The target was a bacterial protein containing a HicB-like antitoxin domain. Its binding site spanned an acidic helical surface with exposed hydrophobic side chains, together with neighboring strands and loops.

Target sequence: MKNYAVVYEWAGSNYSAYVPDIPGCVACGDTLQETEELIKEAIELYLEVLKEDGKPIPKPSTKVGQVAVMI

Starting antibody Fv: VH: QVQLVQSGAEVKKPGASVKVSCKGSGYTFSKRILHWVRQAPGQRLEWIGEIIPRKGKAKYNQKFKGRVTLTVDISASTAYMELSSLRSEDTAVYYCAREKVEDGTILDIWGQGTLVTVSS VL: DVVMTQSPLSLPVTPGEPASISCRSSQSLQLSNGFALLNWYLQKPGQSPQLLIYGASNRASGVPDRFSGSGSGTDFTLKISRVEAEDVGVYYCMQFLHSPRTFGQGTKVEIK

The two are predicted to dock like this:
């Protein structure tokens, strides 16, 4: 089991998601929940194609955090 | 050879429905998102929707919501687009196209197109 | 819907000369990691569209290096360094970030 960091953004008309450790793996959805489901499916498809092609699986090396600050 | 082969041309009357098929070969059909795009005579390409074959889950351009249904038959490696309540402005060439996930969201393989003519 | 605007809409060229096609979007096509979800397609006469450029600047497999793409945010350019007779057809930009997916009007490239 591997955990890939995912970044979600409001793109102005819907949500987008990308995976820092898998360039080009993206998804877009109308809600955050839909986008979470779509990016999971996109990651699974990407990795399945790499395995079938005998290509190395990208190592999940990115961490995402939040820092609370006073402004 | 990776191919998408579509069903033949259709002539329909206003108010009818049409169902266009798109058969994929040369790749694992269930592993790729399929898109439908149309092109009316002399007009730009227009996105209709997409379907994830493994889940049977479709997403539609709101312009067509309520009139279009996308489905798949994985065992036949075939996707279908059904458009109901046809109007003359639905006359167009309809394409299916495969999404390639490895290089982002691109449409790398297209079907040959299916002409649907809606005539009064 | 995100509006994609191409310029020019008609581009007669002499073989061997360069060609340049502009595509502007009404919203940014760029993810925060810098990747732009902007693709270019060529539809040759009587054919289905075929992919030329993805991610604004990456040539698809088999596409000659006389084709190049550039741009970011809302402004993108496709260039053909030396137009050949086989390059005639209609060129479309397409955005893949926003729903619904949208295409430009097309730029018809033809030999004059």
């Amino acid at each position: 089991m591997k955990n890939y960091a995912v970044v979600y953004e409001w793109a102005g008309s819907n949500y987008s998601a990308y995976v820092p450790d898998i360039p080009g793996c993206v998804a877009c959805g109308d809600t955050l929940q839909e986008t979470e489901e779509l990016i999971k499916e996109a990651i699974e498809l990407y990795l399945e194609v790499l395995k079938e092609d005998g290509k190395p699986i990208p190592k999940p090396s990115t961490k995402v955090g939040q820092v609370a600050v006073m402004i | 050879q990776v191919q998408l082969v579509q069903s033949g041309a259709e002539v329909k009357k206003p108010g009818a429905s049409v169902k266009v098929s798109c058969k994929g070969s040369g790749y694992t059909f269930s592993k790729r998102i399929l898109h439908w795009v149309r092109q009316a005579p002399g007009q730009r390409l227009e996105w209709i929707g997409e379907i994830i074959p493994r889940k049977g889950k479709a997403k539609y351009n709101q312009k067509f919501k309520g009139r279009v249904t996308l489905t798949v038959d994985i065992s036949a490696s075939t996707a279908y687009m059904e458009l109901s309540s046809l109007r003359s402005e639905d006359t167009a060439v309809y394409y299916c196209a495969r999404e390639k996930v490895e290089d982002g969201t691109i449409l790398d393989i297209w079907g040959q197109g299916t002409l649907v003519t809606v005539s009064s | 819907d995100v509006v994609m605007t191409q310029s020019p809409l008609s581009l007669p060229v002499t073989p061997g000369e360069p060609a340049s096609i502009s595509c502007r979007s009404s919203q940014s096509l760029q993810l925060s990691n810098g990747f732009a979800l902007l693709n270019w397609y060529l539809q040759k006469p009587g054919q289905s569209p075929q992919l030329l450029i993805y991610g604004a600047s990456n040539r698809a497999s088999g596409v000659p290096d006389r084709f190049s793409g550039s741009g970011s945010g809302t402004d993108f350019t496709l260039k053909i360094s030396r137009v050949e007779a086989e390059d005639v057809g209609v060129y479309y930009c397409m955005q893949f970030l926003h729903s619904p997916r949208t295409f430009g009007q097309g730029t018809k490239v033809e030999i004059k």

All structures and binding outcomes here were computed, not measured. Binder residues are marked HC (heavy chain) or LC (light chain), and unmarked residues belong to the target. Numbering is sequential along each chain.

## Design 1

Binding-wise, the HC Ile52Arg, Glu102Gln and Asp103Lys variant was predicted to be about unchanged. HC Arg52 reached Leu38 and formed a salt bridge with Glu41, which isoleucine had only grazed. HC Gln102 removed a negative charge near Asp53 and moved from Val49 to Tyr46, while HC Lys103 stayed peripheral. The better charge matching brought no net benefit, and the starting Fv remained the parent sequence.

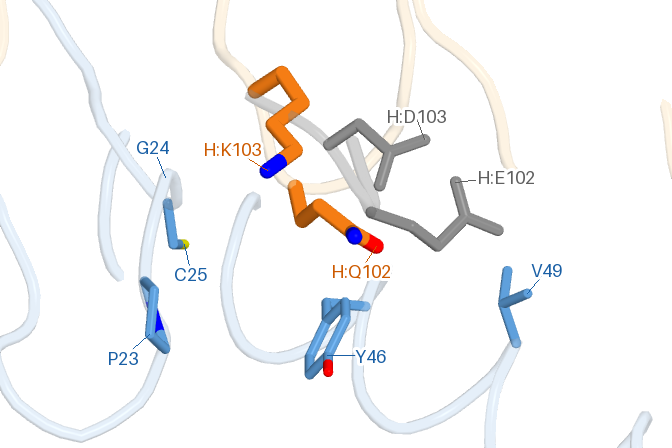
HC Glu102Gln and Asp103Lys, with old side chains gray, new ones orange, and target residues including Gly24, Tyr46 and Val49 blue. Throughout, dashed lines are the polar contacts of just the one model drawn; a bond that most other predictions lack is treated as absent in the text.

## Design 2

Modeling suggested that LC Leu97Pro loosened binding relative to the parent sequence. The CDR-L3 leucine had rested against Ala11. Proline restricts the backbone and may have distorted the loop, but the variant could not be placed reliably enough to tell. Leucine was kept.

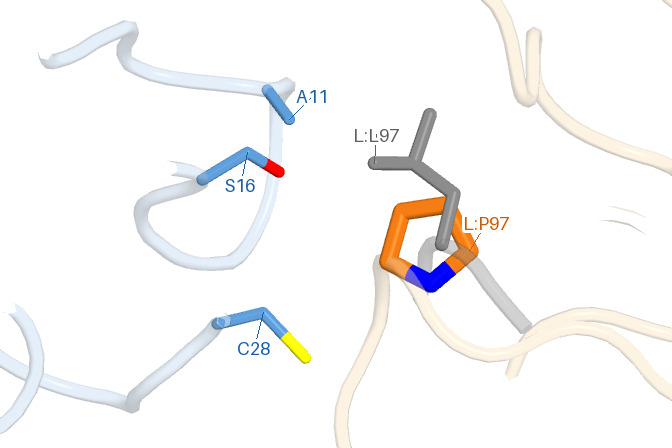
LC Leu97Pro with target Ala11, Ser16 and Cys28.

## Design 3

With HC Lys57Tyr, Glu102Ile and Thr105Met, the modeled complex seemed about as tightly bound. HC Tyr57 gave up a salt bridge to Glu37 and found no lasting partner. HC Ile102 extended packing from Val49 to Tyr46 and Leu50, and HC Met105 stayed against Val26. Gains and losses may have canceled, and the parent sequence stood.

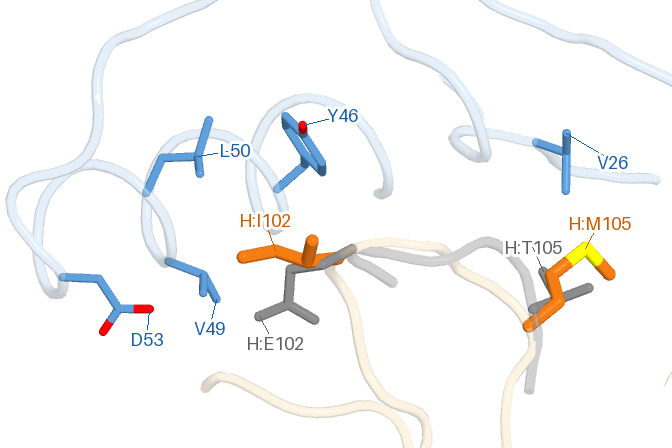
HC Glu102Ile and Thr105Met with target Val26, Tyr46, Val49 and Leu50.

## Design 4

HC Arg32Asn with LC His98Thr and Ser99Gly seemed to diminish predicted affinity. LC Thr98 still touched Ala11 but lacked histidine's hydrogen bonds to Ser13 and the Ala11 backbone. The other two positions made marginal contact at most, before or after. The binder also shifted, leaving no single cause clear, and the design was dropped.

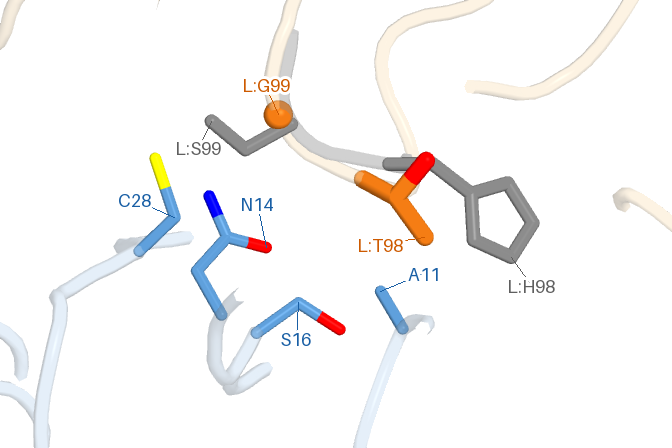
LC His98Thr and Ser99Gly near target Ala11, Asn14 and Cys28, with the old binder overlaid on the new pose.

## Design 5

Introducing HC Lys31Arg left computed affinity essentially unchanged. This CDR-H1 arginine preserved the salt bridge to Glu52 and added one to Glu48. Extra ion pairing apparently offered little here, perhaps because charged groups must shed water to pair. The substitution was not retained.

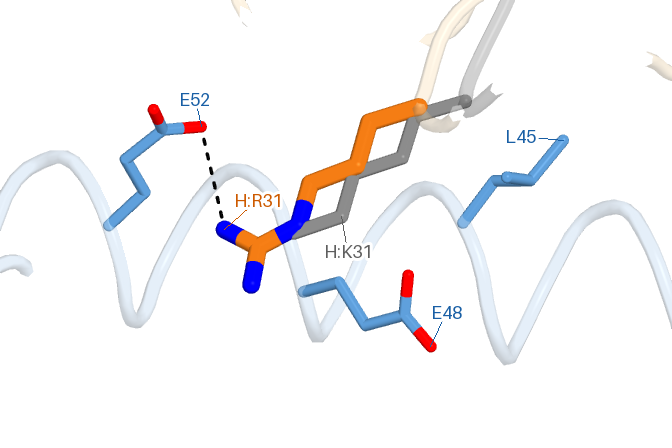
HC Lys31Arg with target Leu45, Glu48 and Glu52.

## Design 6

The HC Arg54Tyr variant, set against the parent sequence, was predicted to be a roughly equivalent binder. In CDR-H2, a salt bridge to Glu48 gave way to hydrogen bonding and packing with Glu41, apparently an even trade. Arginine stayed.

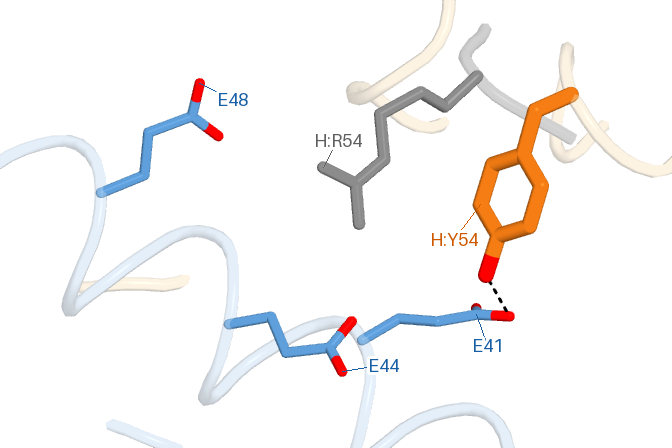
HC Arg54Tyr with target Glu41, Glu44 and Glu48.

## Design 7

Predicted binding improved with HC Lys59Ser. Lysine had engaged Asp30 and the Cys28 backbone, whereas serine only brushed Cys28 and Leu38. The binder resettled, bringing HC Arg54 against Leu45, HC Lys57 against Leu38, and LC Asn33 into a hydrogen bond with the Pro20 backbone, although some LC contacts were lost. The benefit may have come from this repositioning. This design became the parent sequence.

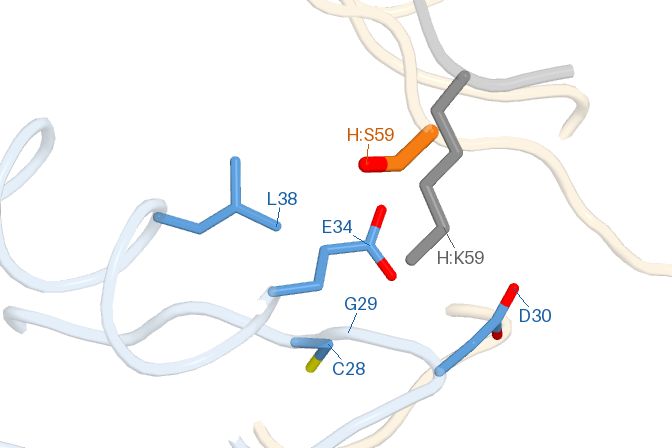
HC Lys59Ser with target Cys28, Asp30 and Leu38.

## Design 8

The modeled complex suggested that HC Lys31Asn and Thr105Asn with LC His98Gln greatly loosened binding. HC Asn31 reduced the Glu52 salt bridge to a hydrogen bond, HC Asn105 still met Gly24 and Val26, and LC Gln98 switched its hydrogen bond from Ser16 to Ser13. LC Phe35 also lost its packing with Pro23 and Gly24. No one change clearly explained so large a drop, and none was kept.

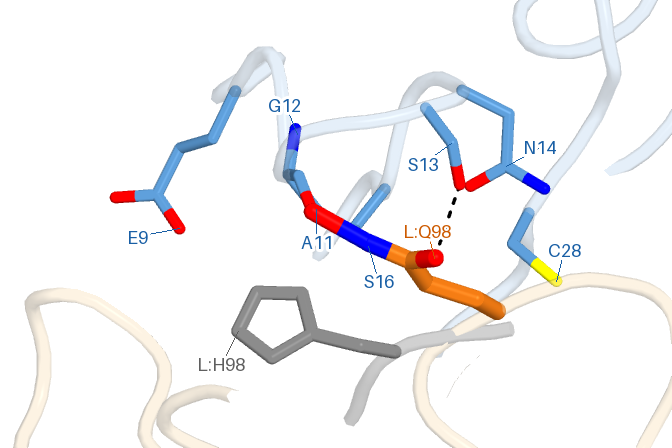
LC His98Gln with target Ala11, Ser13, Asn14 and Ser16.

## Design 9

With LC Ser99Leu, the modeled complex seemed more loosely bound. Leucine kept the backbone hydrogen bond to Asn14 and spread its packing from Cys28 to Asn14 and Gly29. However, other LC contacts with Ser16, Pro20 and Pro23 disappeared, possibly outweighing the gains in this background. The parent sequence was retained.

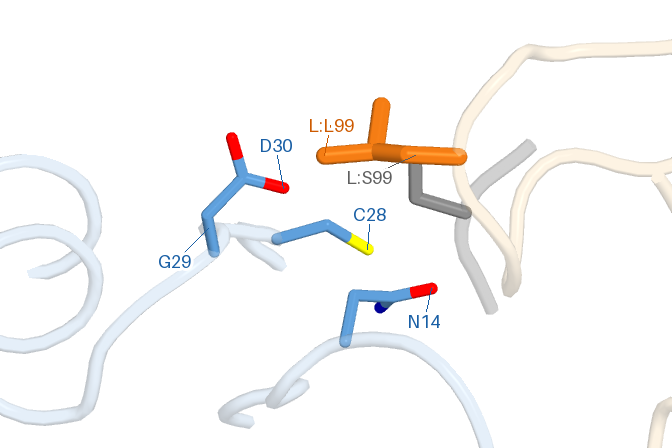
LC Ser99Leu with target Asn14, Cys28 and Gly29.

## Design 10

HC Glu102Ile alone seemed to diminish predicted affinity sharply. The CDR-H3 isoleucine removed the like charge beside Asp53 and added Tyr46 and Leu50 to the Val49 contact, while LC contacts with Ser16, Pro20 and Pro23 were again lost. The local chemistry did not explain the result, and its tolerance in Design 3 suggested dependence on context. Glutamate stayed.

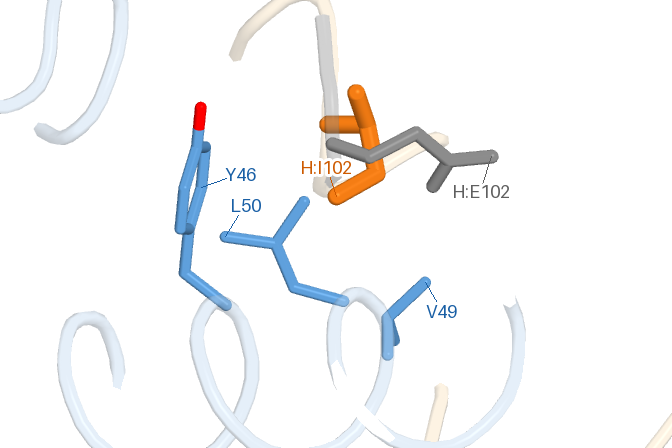
HC Glu102Ile with target Tyr46, Val49 and Leu50.

## Design 11

Introducing HC Lys31Leu, Ile33Tyr and Glu99Gln left predicted affinity about where it was. HC Leu31 exchanged the Glu52 salt bridge for packing against Glu48 and Val49, HC Tyr33 still met Leu45, and HC Gln99 remained without a stable partner. As the binder shifted, HC Thr28 gained a hydrogen bond to Glu52, but HC Arg54 and HC Lys57 lost helical contacts. Nothing was carried forward.

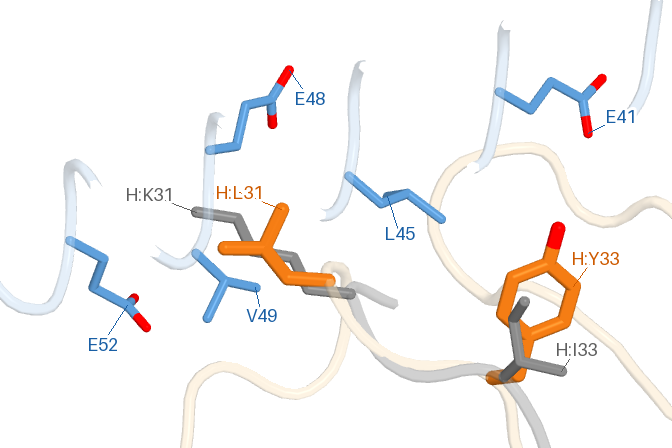
HC Lys31Leu and Ile33Tyr with target Leu45, Glu48, Val49 and Glu52.

## Design 12

The variant combining HC Glu102Asp and Gly104Phe with LC Leu37Phe was predicted to be a much weaker binder than the parent sequence. HC Phe104 covered Ile22 through Cys25 and Tyr46, and LC Phe37 added Gly24 to the Val26 contact. HC Asp102 paired with target Lys55 but remained near Asp53. Meanwhile, HC Arg54 lost Glu41, Glu44 and Leu45, so the added bulk may have disturbed the fit along the helix. The design was discarded.

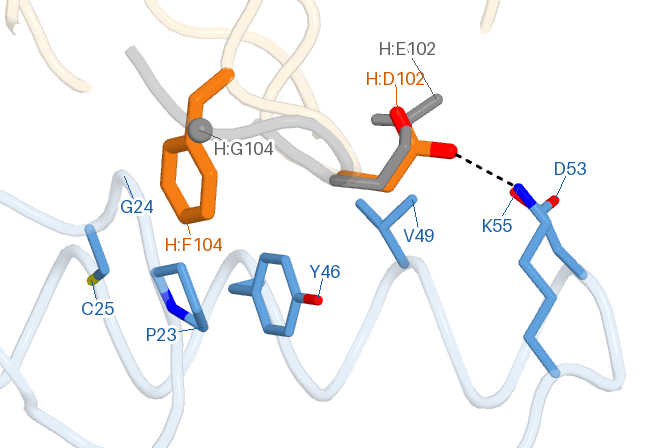
HC Glu102Asp and Gly104Phe with target Gly24, Tyr46, Asp53 and Lys55.

## Design 13

Binding-wise, the variant combining HC Lys31Leu and Asp103Glu with LC Ser99Leu was computed to be improved. HC Leu31 lay against Glu48 and Val49, while Glu52 traded its salt bridge for a hydrogen bond with HC Thr28. LC Leu99 again covered Asn14, Cys28 and Gly29, and HC Glu103, like aspartate, made no stable contact. Since LC Ser99Leu alone had fared worse, the benefit appeared to require one or both HC substitutions. All three entered the parent sequence.

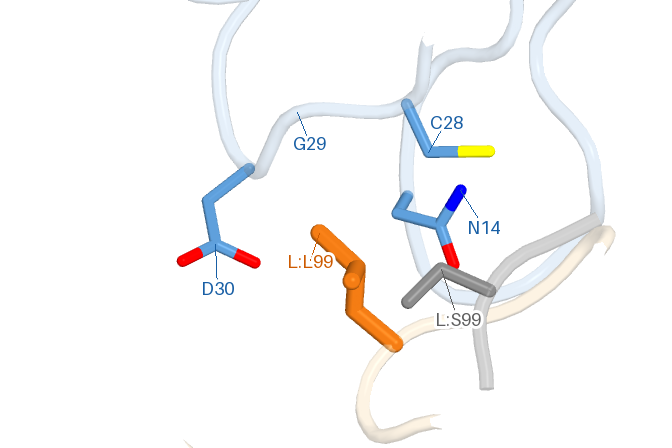
LC Ser99Leu beside target Asn14, Cys28, Gly29 and Asp30.

## Design 14

The modeled complex suggested that HC Lys57Tyr and Ser59Lys with LC Arg101Met tightened binding. HC Tyr57 lost the Glu37 salt bridge but stayed against Leu38 and hydrogen-bonded to Glu34. The restored HC Lys59 paired with Asp30 and Glu34, where serine had scarcely reached. LC Met101 gave up a faint Cys28 contact. Lysine plausibly suited this acidic patch better with its new neighbors, though no substitution was isolated. This design became the parent sequence.

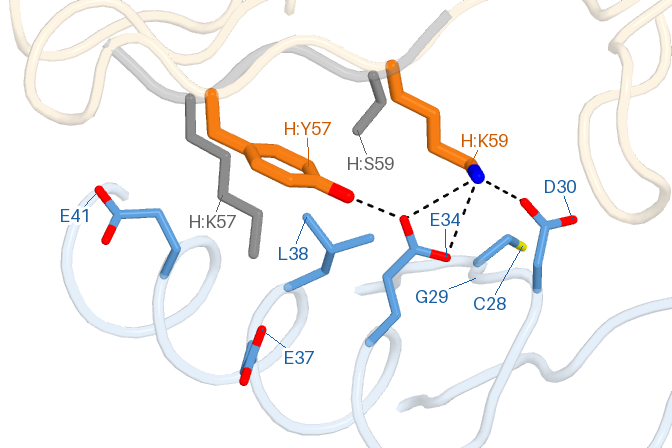
HC Ser59Lys and Lys57Tyr with target Asp30, Glu34, Glu37 and Leu38.

## Design 15

With LC Leu31Lys, the modeled complex seemed far more loosely bound. The CDR-L1 lysine kept the Tyr18 contact and added a Glu9 salt bridge and a Ser16 hydrogen bond, but LC Leu37 came away from Val26. Partly burying a charge may have cost more than the new bonds returned. Leucine was retained.

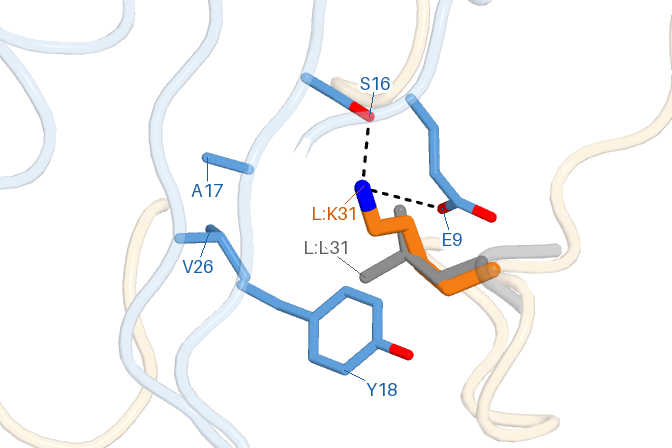
LC Leu31Lys with target Glu9, Ser16, Tyr18 and Val26.

## Resulting sequence and interface

Design 14 was the best overall, with a confidently modeled interface and far better predicted binding than the start. It carried HC Lys31Leu, Lys57Tyr and Asp103Glu, plus LC Ser99Leu and Arg101Met.

Final sequence: VH: QVQLVQSGAEVKKPGASVKVSCKGSGYTFSLRILHWVRQAPGQRLEWIGEIIPRKGYAKYNQKFKGRVTLTVDISASTAYMELSSLRSEDTAVYYCAREKVEEGTILDIWGQGTLVTVSS VL: DVVMTQSPLSLPVTPGEPASISCRSSQSLQLSNGFALLNWYLQKPGQSPQLLIYGASNRASGVPDRFSGSGSGTDFTLKISRVEAEDVGVYYCMQFLHLPMTFGQGTKVEIK

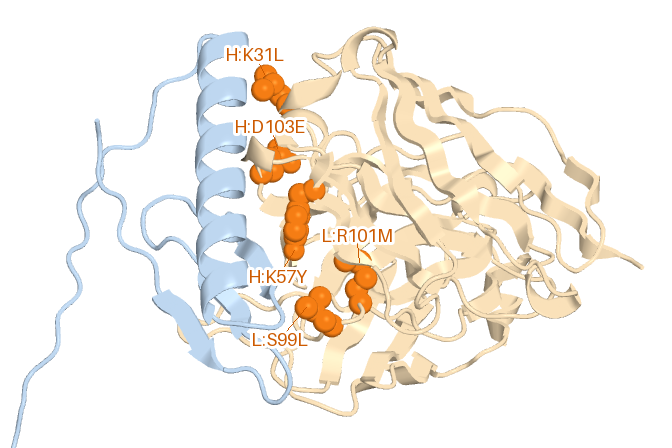
The whole final complex, with the target pale blue, the binder pale orange, and side chains differing from the start as orange spheres.

Along the target's acidic surface, the predictions favored a design with a basic CDR-H2. HC Arg54 paired with Glu41, Glu44 and Glu48, HC Lys55 with Glu41, and HC Lys59 with Asp30 and Glu34, although serine had been preferred there in the starting background. Nonpolar or aromatic side chains covered the hydrophobic positions: HC Leu31 on Val49, HC Ile33 and HC Val101 on Leu45, and HC Tyr57 on Leu38.

Across the strands and loops, they favored leucines at LC 31, 37 and 97, against Tyr18, Val26 and Ala11 respectively, with hydrogen bonds from LC Ser32 and LC His98. LC Leu99 was favored only in combination.

The predictions argued against lysine at LC 31, proline at LC 97 and isoleucine alone at HC 102, as well as the combinations that replaced LC His98 or enlarged HC Gly104 and LC Leu37. Extra salt bridges or packing at one position were a poor guide to predicted affinity unless weighed against changes across the whole interface.